User: How does this 82-residue minibinder sit on its target, the chaperone NapD?

Starting design: SDDIDKLIELREELKRAGGDEEAVIKIMKEIIKILSRVVDDPDEKLQLDFIRQRLGDKGSNIKKLAKIFLIILNNFLKKEEN

NapD: MSLNEVHISSLIVHCAPEHLATIKSQIEEIDNAEIYGESPEGKIVVVMETENQGFITDNIEVINNLPNVLSTVLVYHQIETELDENESQNKNTGTQHSQTEGEV

Modelled complex:
């Protein structure tokens, strides 16, 4: 109803395979971050769901600065609200197109 | 193509499934099967593979998986429309 933004991001963390276990443990300590899996080549898929963009940016910085992390790649980042995609951000629960533009 | 048309239909079915987690899982598995054939990006392929694995895990956050998945699917379909 009100502004409940959900920021959803998918991040690929790359490291040498021998560091996977340690880096996974370190990522697991990060709030709002969940490991979806890892590959033998040293890639970890991390999904983050947070209430604002700053937390996502902070988490990426923390992960990127972990020892032996070679890179991080943001695969997707989307802001989702309680409204559908075509009308997101445009209306409150008032159901009218009251403020976003004036067509109504 | 037939795959793109099927993805569009499945996207609408996924949106309509709502809170029916069994239906969501079934639809997502069908979509992943098609996407795995048409996606070339290695990072996107890796992400799809882990989403498939997570769909099979007990206690998975199906709602979270579906949110990420719709973002991936929408981005793919936008590329195909352009």
């Amino acid at each position: 109803m009100s502004l409940n933004e959900v920021h959803i991001s998918s991040l690929i963390v790359h490291c040498a395979p021998e560091h996977l276990a340690t880096i996974k443990s370190q990522i697991e300590e990060i709030d709002n971050a969940e490991i979806y899996g890892e590959s033998p080549e040293g890639k970890i898929v991390v999904v983050m769901e947070t209430e604002n963009q700053g937390f996502i940016t902070d988490n990426i910085e923390v992960i990127n600065n972990l020892p032996n992390v070679l890179s991080t790649v943001l695969v997707y980042h989307q802001i989702e609200t309680e409204l559908d995609e075509n009308e997101s951000q445009n209306k409150n629960t008032g159901t009218q197109h009251s403020q976003t533009e004036g067509e109504v | 193509s037939d795959d793109i048309d099927k993805l569009i239909e499945l996207r609408e079915e996924l949106k309509r499934a709502g809170g029916d987690e069994e239906a969501v899982i079934k639809i997502m598995k069908e979509i992943i099967k098609i996407l795995s054939r048409v996606v070339d990006d290695p990072d996107e392929k890796l992400q799809l593979d882990f989403i498939r694995q997570r769909l099979g895990d007990k206690g998975s956050n199906i709602k979270k998986l579906a949110k990420i998945f719709l973002i991936i699917l929408n981005n793919f379909l936008k590329k195909e429309e352009n």

Model: It lays two helices across NapD's beta sheet. From helix 3, F50 rests on target Y36, G37, E38 and V45, while D43 and R54 form salt bridges with target K43 and E34. From helix 4, I68, I71 and I72 cover target I8, V47 and Y76. All structures and outcomes here are a model's predictions, plausible but never measured.

User: What happens with I to V at position 34 and R to N at position 54?

Model: Binder I34, in helix 2, has no lasting target contact. R54 pairs with target E34, leans on Y36 and hydrogen bonds to the I35 backbone. Computed binding goes down, and the model cannot place the variant reliably. Asparagine's shorter, uncharged side chain may be responsible, though neither edit is tested alone.

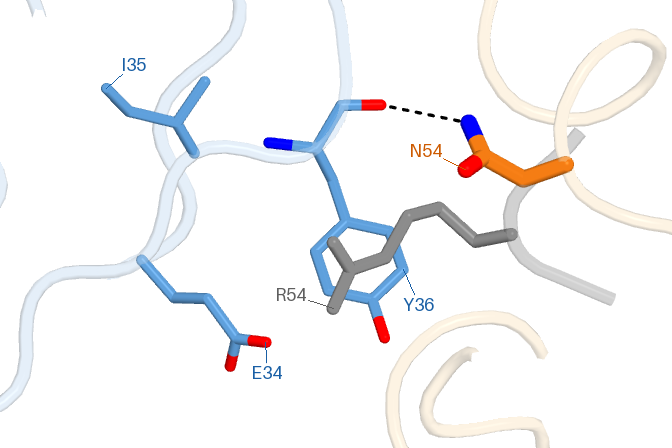
R to N at position 54, with the old side chain gray, the new one orange and target E34, I35 and Y36 blue. Dashes in these pictures mark polar contacts in a single prediction; the discussion ignores those that don't recur across predictions.

User: And L to F at position 46 with I to A at position 72?

Model: L46 lies against target K43 and V45, and I72 against target Y76. The pair brings a predicted loss. With no dependable pose, crowding by the ring and lost contact from the small alanine both remain guesses.

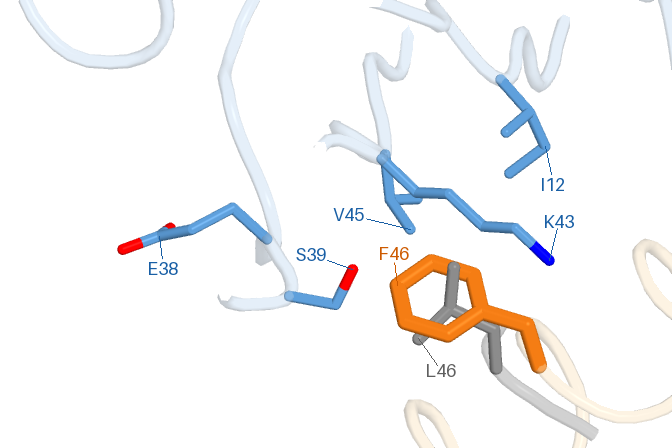
L to F at position 46, near target I12, K43 and V45.

User: What about K to N at position 67 and I to R at position 72?

Model: K67 touches target I8 and forms a salt bridge with E49, while I72 meets target Y76. Predicted binding falls, and the docking is uncertain. Arginine may bring an unwelcome charge to a largely nonpolar patch.

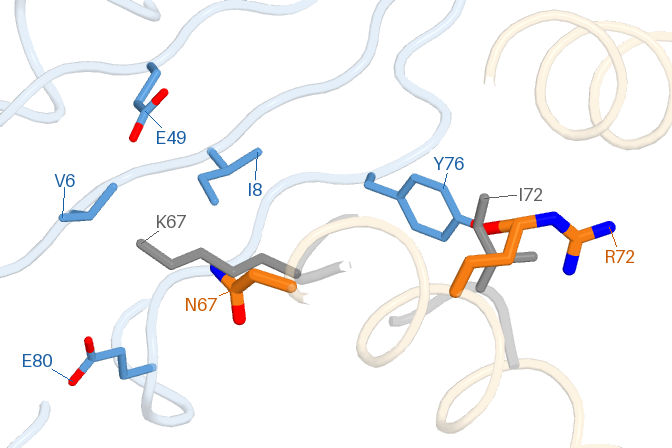
K to N at position 67 and I to R at position 72, with target I8, E49 and Y76.

User: Suppose we make R to E at position 54 and I to V at position 68?

Model: R54 pairs with target E34, and I68 covers target I8 and V47. The result is a predicted loss, without a clear pose. Glutamate probably repels target E34, and valine offers less hydrophobic surface.

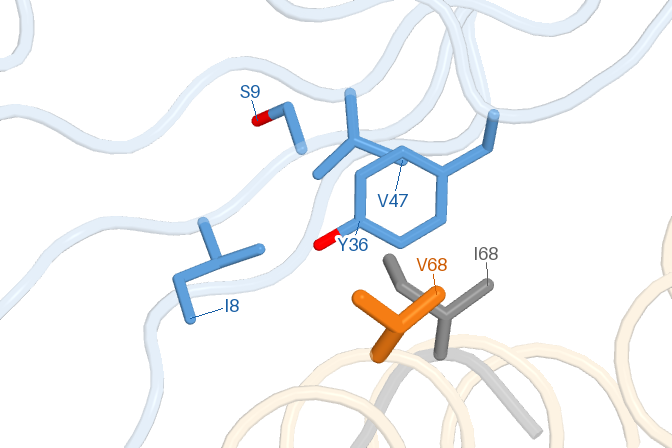
I to V at position 68, beside target I8, Y36 and V47.

User: How do E to R at position 44 and F to Y at position 50 fare?

Model: E44 hydrogen bonds to target Y76, and F50 lies over target G37 and its neighbours. Computed binding drops. The new contacts are unresolved, so the reversed charge, the added hydroxyl or both could be responsible.

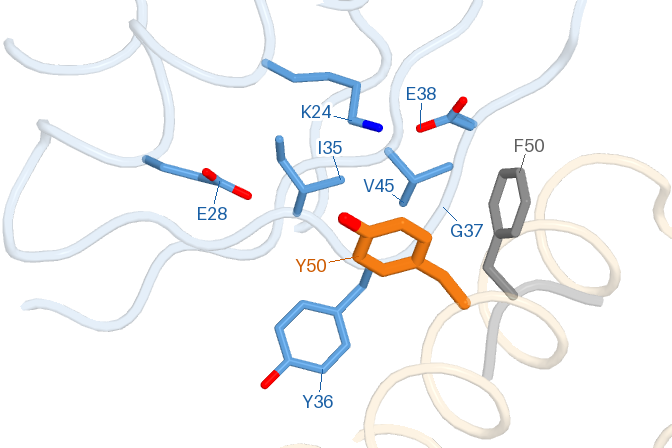
F to Y at position 50, with target Y36, G37, E38 and V45.

User: And D to R at position 43 with I to H at position 71?

Model: Binder D43 touches target I12 and pairs with target K43, while I71 contacts target I8, Y76 and Q78. This gives a predicted loss and no trustworthy placement. Arginine plausibly repels the lysine, and histidine is more polar than the isoleucine it replaces.

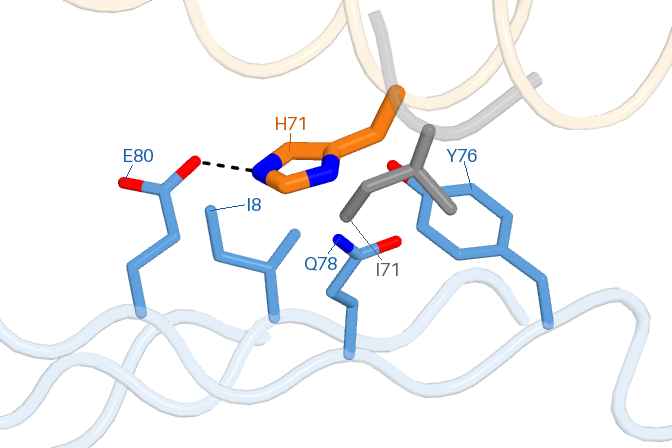
I to H at position 71, among target I8, Y76 and Q78.

User: What comes of R to N at position 54 with K to M at position 64?

Model: R54 and K64 both form salt bridges with target E34, and K64 also touches target E49. Modelled binding goes down. The pose is unsettled, but removing both positive partners of that glutamate is a likely cause.

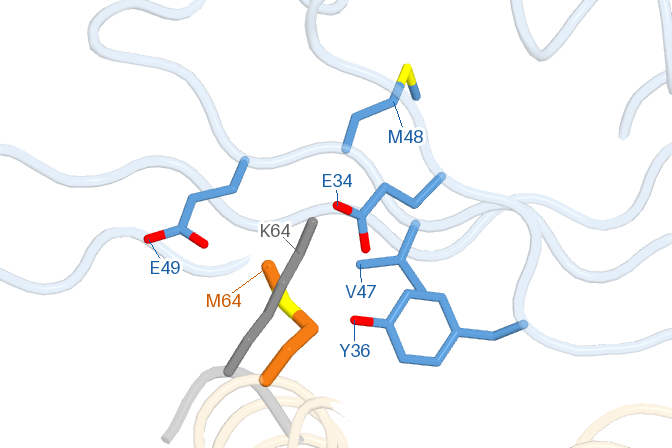
K to M at position 64, near target E34 and E49.

User: What about E to K at position 44 and R to S at position 54?

Model: E44 engages target Y76, and R54 spans target E34, I35 and Y36. A predicted loss follows, with no reliable structure. Every variant replacing R54 has fared worse, which suggests its reach and charge matter, although each carries another edit.

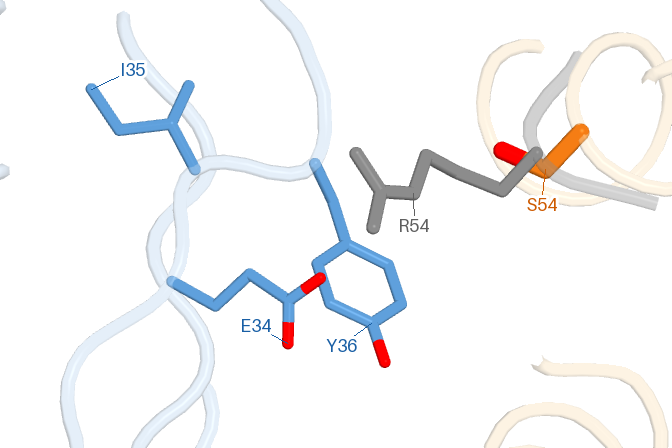
R to S at position 54, facing target E34, I35 and Y36.

User: And K to Q at position 64, with I to T at positions 68 and 72?

Model: K64 pairs with target E34, and the isoleucines cover target I8, V47 and Y76. Computed binding declines, leaving the pose in doubt. Helix 4 loses a charge and some hydrophobic surface, either of which could explain it.

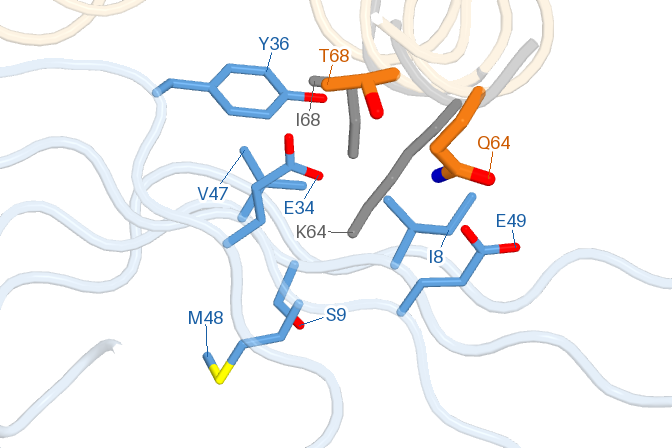
K to Q at position 64 and I to T at position 68, overlaid on the earlier pose near target I8, E34 and V47.

User: What about I to A at position 72, L to I at position 73 and K to H at position 78?

Model: Of these helix 4 residues, only I72 steadily touches the target, at Y76. This is a predicted gain, and all three edits carry forward in the best design so far. A72 still meets that tyrosine, I73 and H78 make no lasting contact, and L46 now reaches target I12. The helices may settle slightly differently, but no single edit can take the credit. Since alanine is tolerated here, the earlier loss alongside it more likely came from F46.

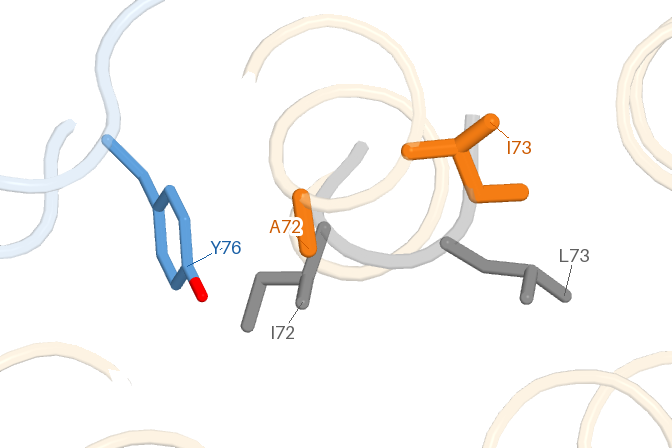
I to A at position 72 and L to I at position 73, with target Y76.

User: From there, what do L to I at position 46 and N to F at position 74 do?

Model: L46 sits among target I12, S39, K43 and V45, whereas N74 has no regular partner. Computed binding goes down. I46 keeps only target I12, F74 just grazes target Q78, and K67 loses its contact with target V6. Isoleucine branches closer to the backbone and probably fills leucine's site poorly.

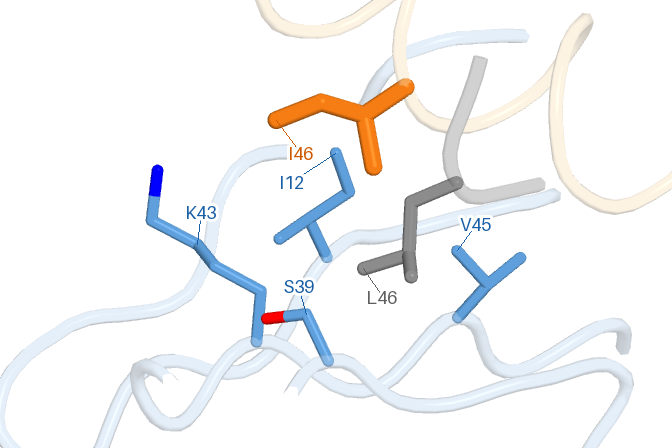
L to I at position 46, among target I12, S39, K43 and V45.

User: And F to D at position 50 with N to L at position 75?

Model: F50 covers target Y36, G37, E38 and V45, while N75 only brushes target Y76. The predicted loss is large, and no convincing pose emerges. Aspartate likely gives up the ring's packing while putting a negative charge near target E38.

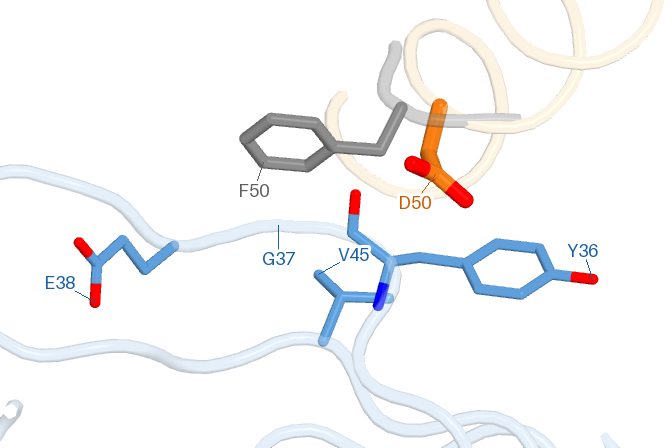
F to D at position 50, overlaid on the earlier pose by target Y36, G37, E38 and V45.

User: How about E to L at position 44 and K to M at position 67?

Model: E44 touches target V75 and hydrogen bonds to Y76, and K67 rests on target V6 and I8. Computed binding falls sharply. Branched leucine may fit badly by the tyrosine, but without a reliable pose the contacts cannot say.

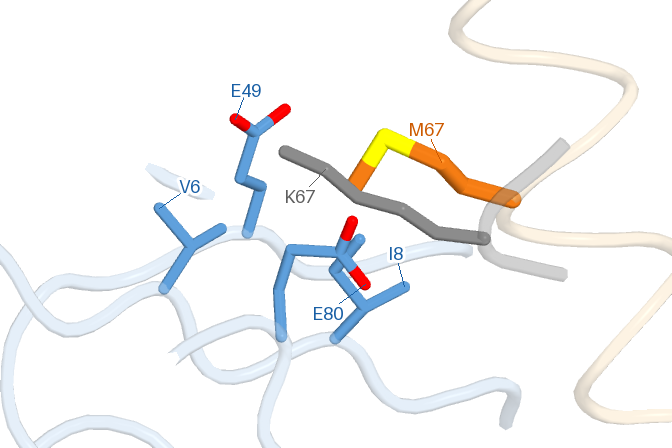
K to M at position 67, near target V6, I8 and E49.

User: What if K to M at position 67 comes with F to L at position 50?

Model: K67 again starts on target V6 and I8, and F50 on the patch around target G37. Predicted binding is about unchanged, so neither edit is kept. M67 retains target I8, L50 holds its patch except target Y36, and L46 slips off target I12. The ring seems dispensable, and the tolerance of M67 points to L44 in the previous loss.

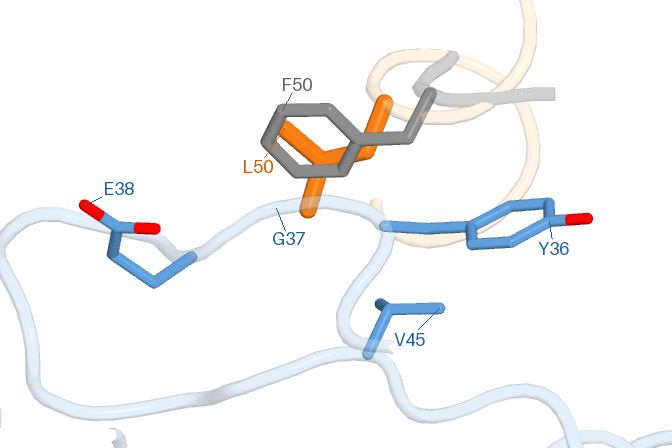
F to L at position 50, over target Y36, G37, E38 and V45.

User: And E to F at position 44 with A to W at position 72?

Model: Both old residues touch target Y76, and E44 also meets target V75. There is a large predicted loss, with no clear placement. Two bulky rings may overcrowd the space around that tyrosine.

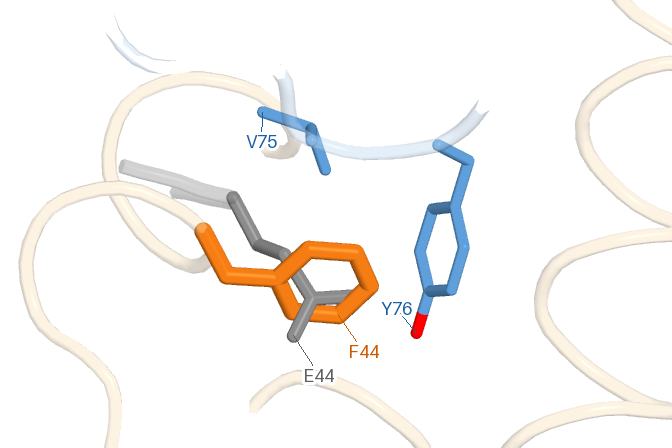
E to F at position 44, beside target V75 and Y76.

User: What about I to Y at position 51 and I to L at position 68?

Model: I51 touches target Y36, and I68 touches target I8, Y36 and V47. Computed binding goes up greatly, making this the best design so far. Y51 spans target Y36 and Y76 and hydrogen bonds to S10, while L68 keeps the same partners. K67 gains a salt bridge to target E80, though E44 loses target V75 and L46 loses target I12. Tyrosine's reach and hydroxyl offer a likely explanation, but leucine may contribute too.

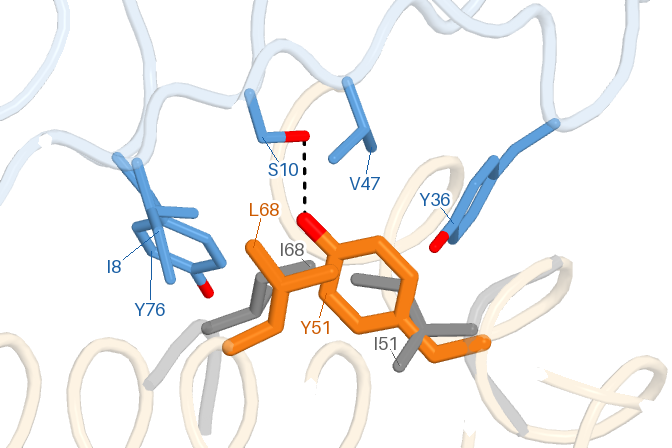
I to Y at position 51 and I to L at position 68, with target I8, S10, Y36, V47 and Y76.

User: And E to M at position 44 with Q to V at position 47?

Model: E44 hydrogen bonds to target Y76. Q47 hydrogen bonds to target S10 and the L11 backbone, and touches I12, V45 and V75. The pair yields a predicted gain and joins the best design so far. M44 lies against target V75 and Y76, with a backbone hydrogen bond to the latter, and binder V47 contacts target I12, V45, V75 and Y76. L48 reaches target Y76 and N75 bonds to the target H77 backbone, while K67 lets go of target E80. Together, flexible methionine and compact valine may suit this hydrophobic patch better than the polar pair.

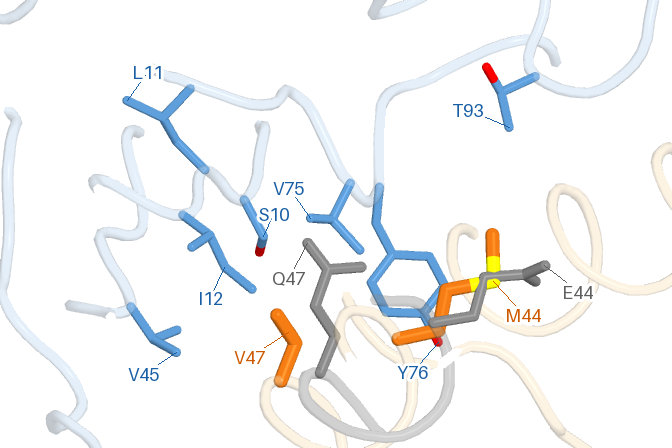
E to M at position 44 and Q to V at position 47, with target S10, I12, V45, V75 and Y76.

User: What do V to L at position 39 and F to Q at position 50 do?

Model: Binder V39, in a loop, has no consistent contact, and F50 covers its patch around target G37. Computed binding holds roughly level, and the edits are not kept. L39 skims target Y76 as L48 leaves it, and Q50 retains target Y36, G37 and V45. Uncharged glutamine is apparently long enough to replace much of the ring's packing.

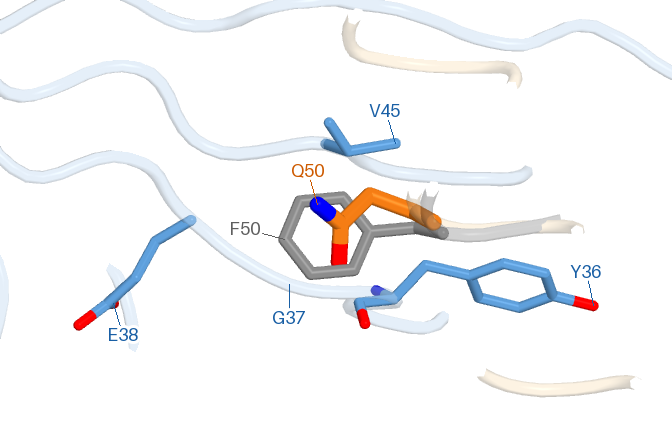
F to Q at position 50, over target Y36, G37, E38 and V45.

User: Which design is best overall, and what does NapD want from a binder?

Model: The design carrying M44, V47, Y51, L68, A72, I73 and H78 is best, with a large predicted gain over the start and a confidently modelled interface.

Final design: SDDIDKLIELREELKRAGGDEEAVIKIMKEIIKILSRVVDDPDMKLVLDFYRQRLGDKGSNIKKLAKLFLIAINNFLHKEEN

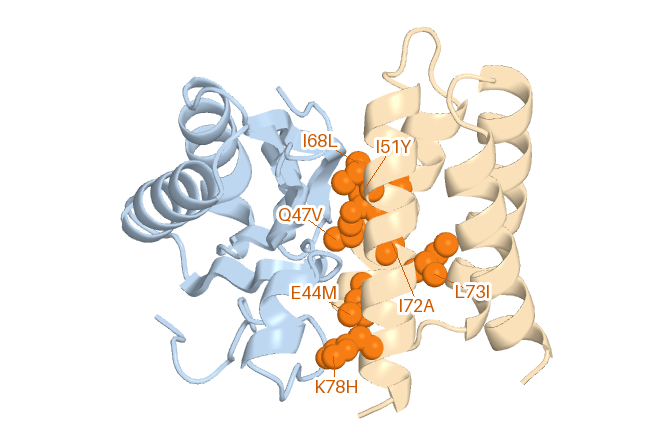
The whole final complex, with NapD pale blue, the binder pale orange and side chains that differ from the start as orange spheres.

The predictions favor a closely fitted hydrophobic face over the sheet, though edits always come in groups, so individual roles are inferred. On helix 3, that means tyrosine at 51 linking target S10, Y36 and Y76, methionine at 44 with valine at 47 over target V75 and Y76, and leucine at 46. Position 50 accepts phenylalanine, leucine or glutamine. On helix 4, L68 and I71 cover target I8, and alanine suffices at 72. At the rim, they favor keeping R54 and K64 opposite target E34, and D43 opposite target K43.

They disfavor removing or reversing those charges, aspartate or tyrosine at 50, isoleucine or phenylalanine at 46, and polar replacements at 68, 71 and 72. Shape seems to matter as much as hydrophobicity near target Y76: variants with leucine, phenylalanine or a positive charge at 44, or tryptophan at 72, all show predicted losses.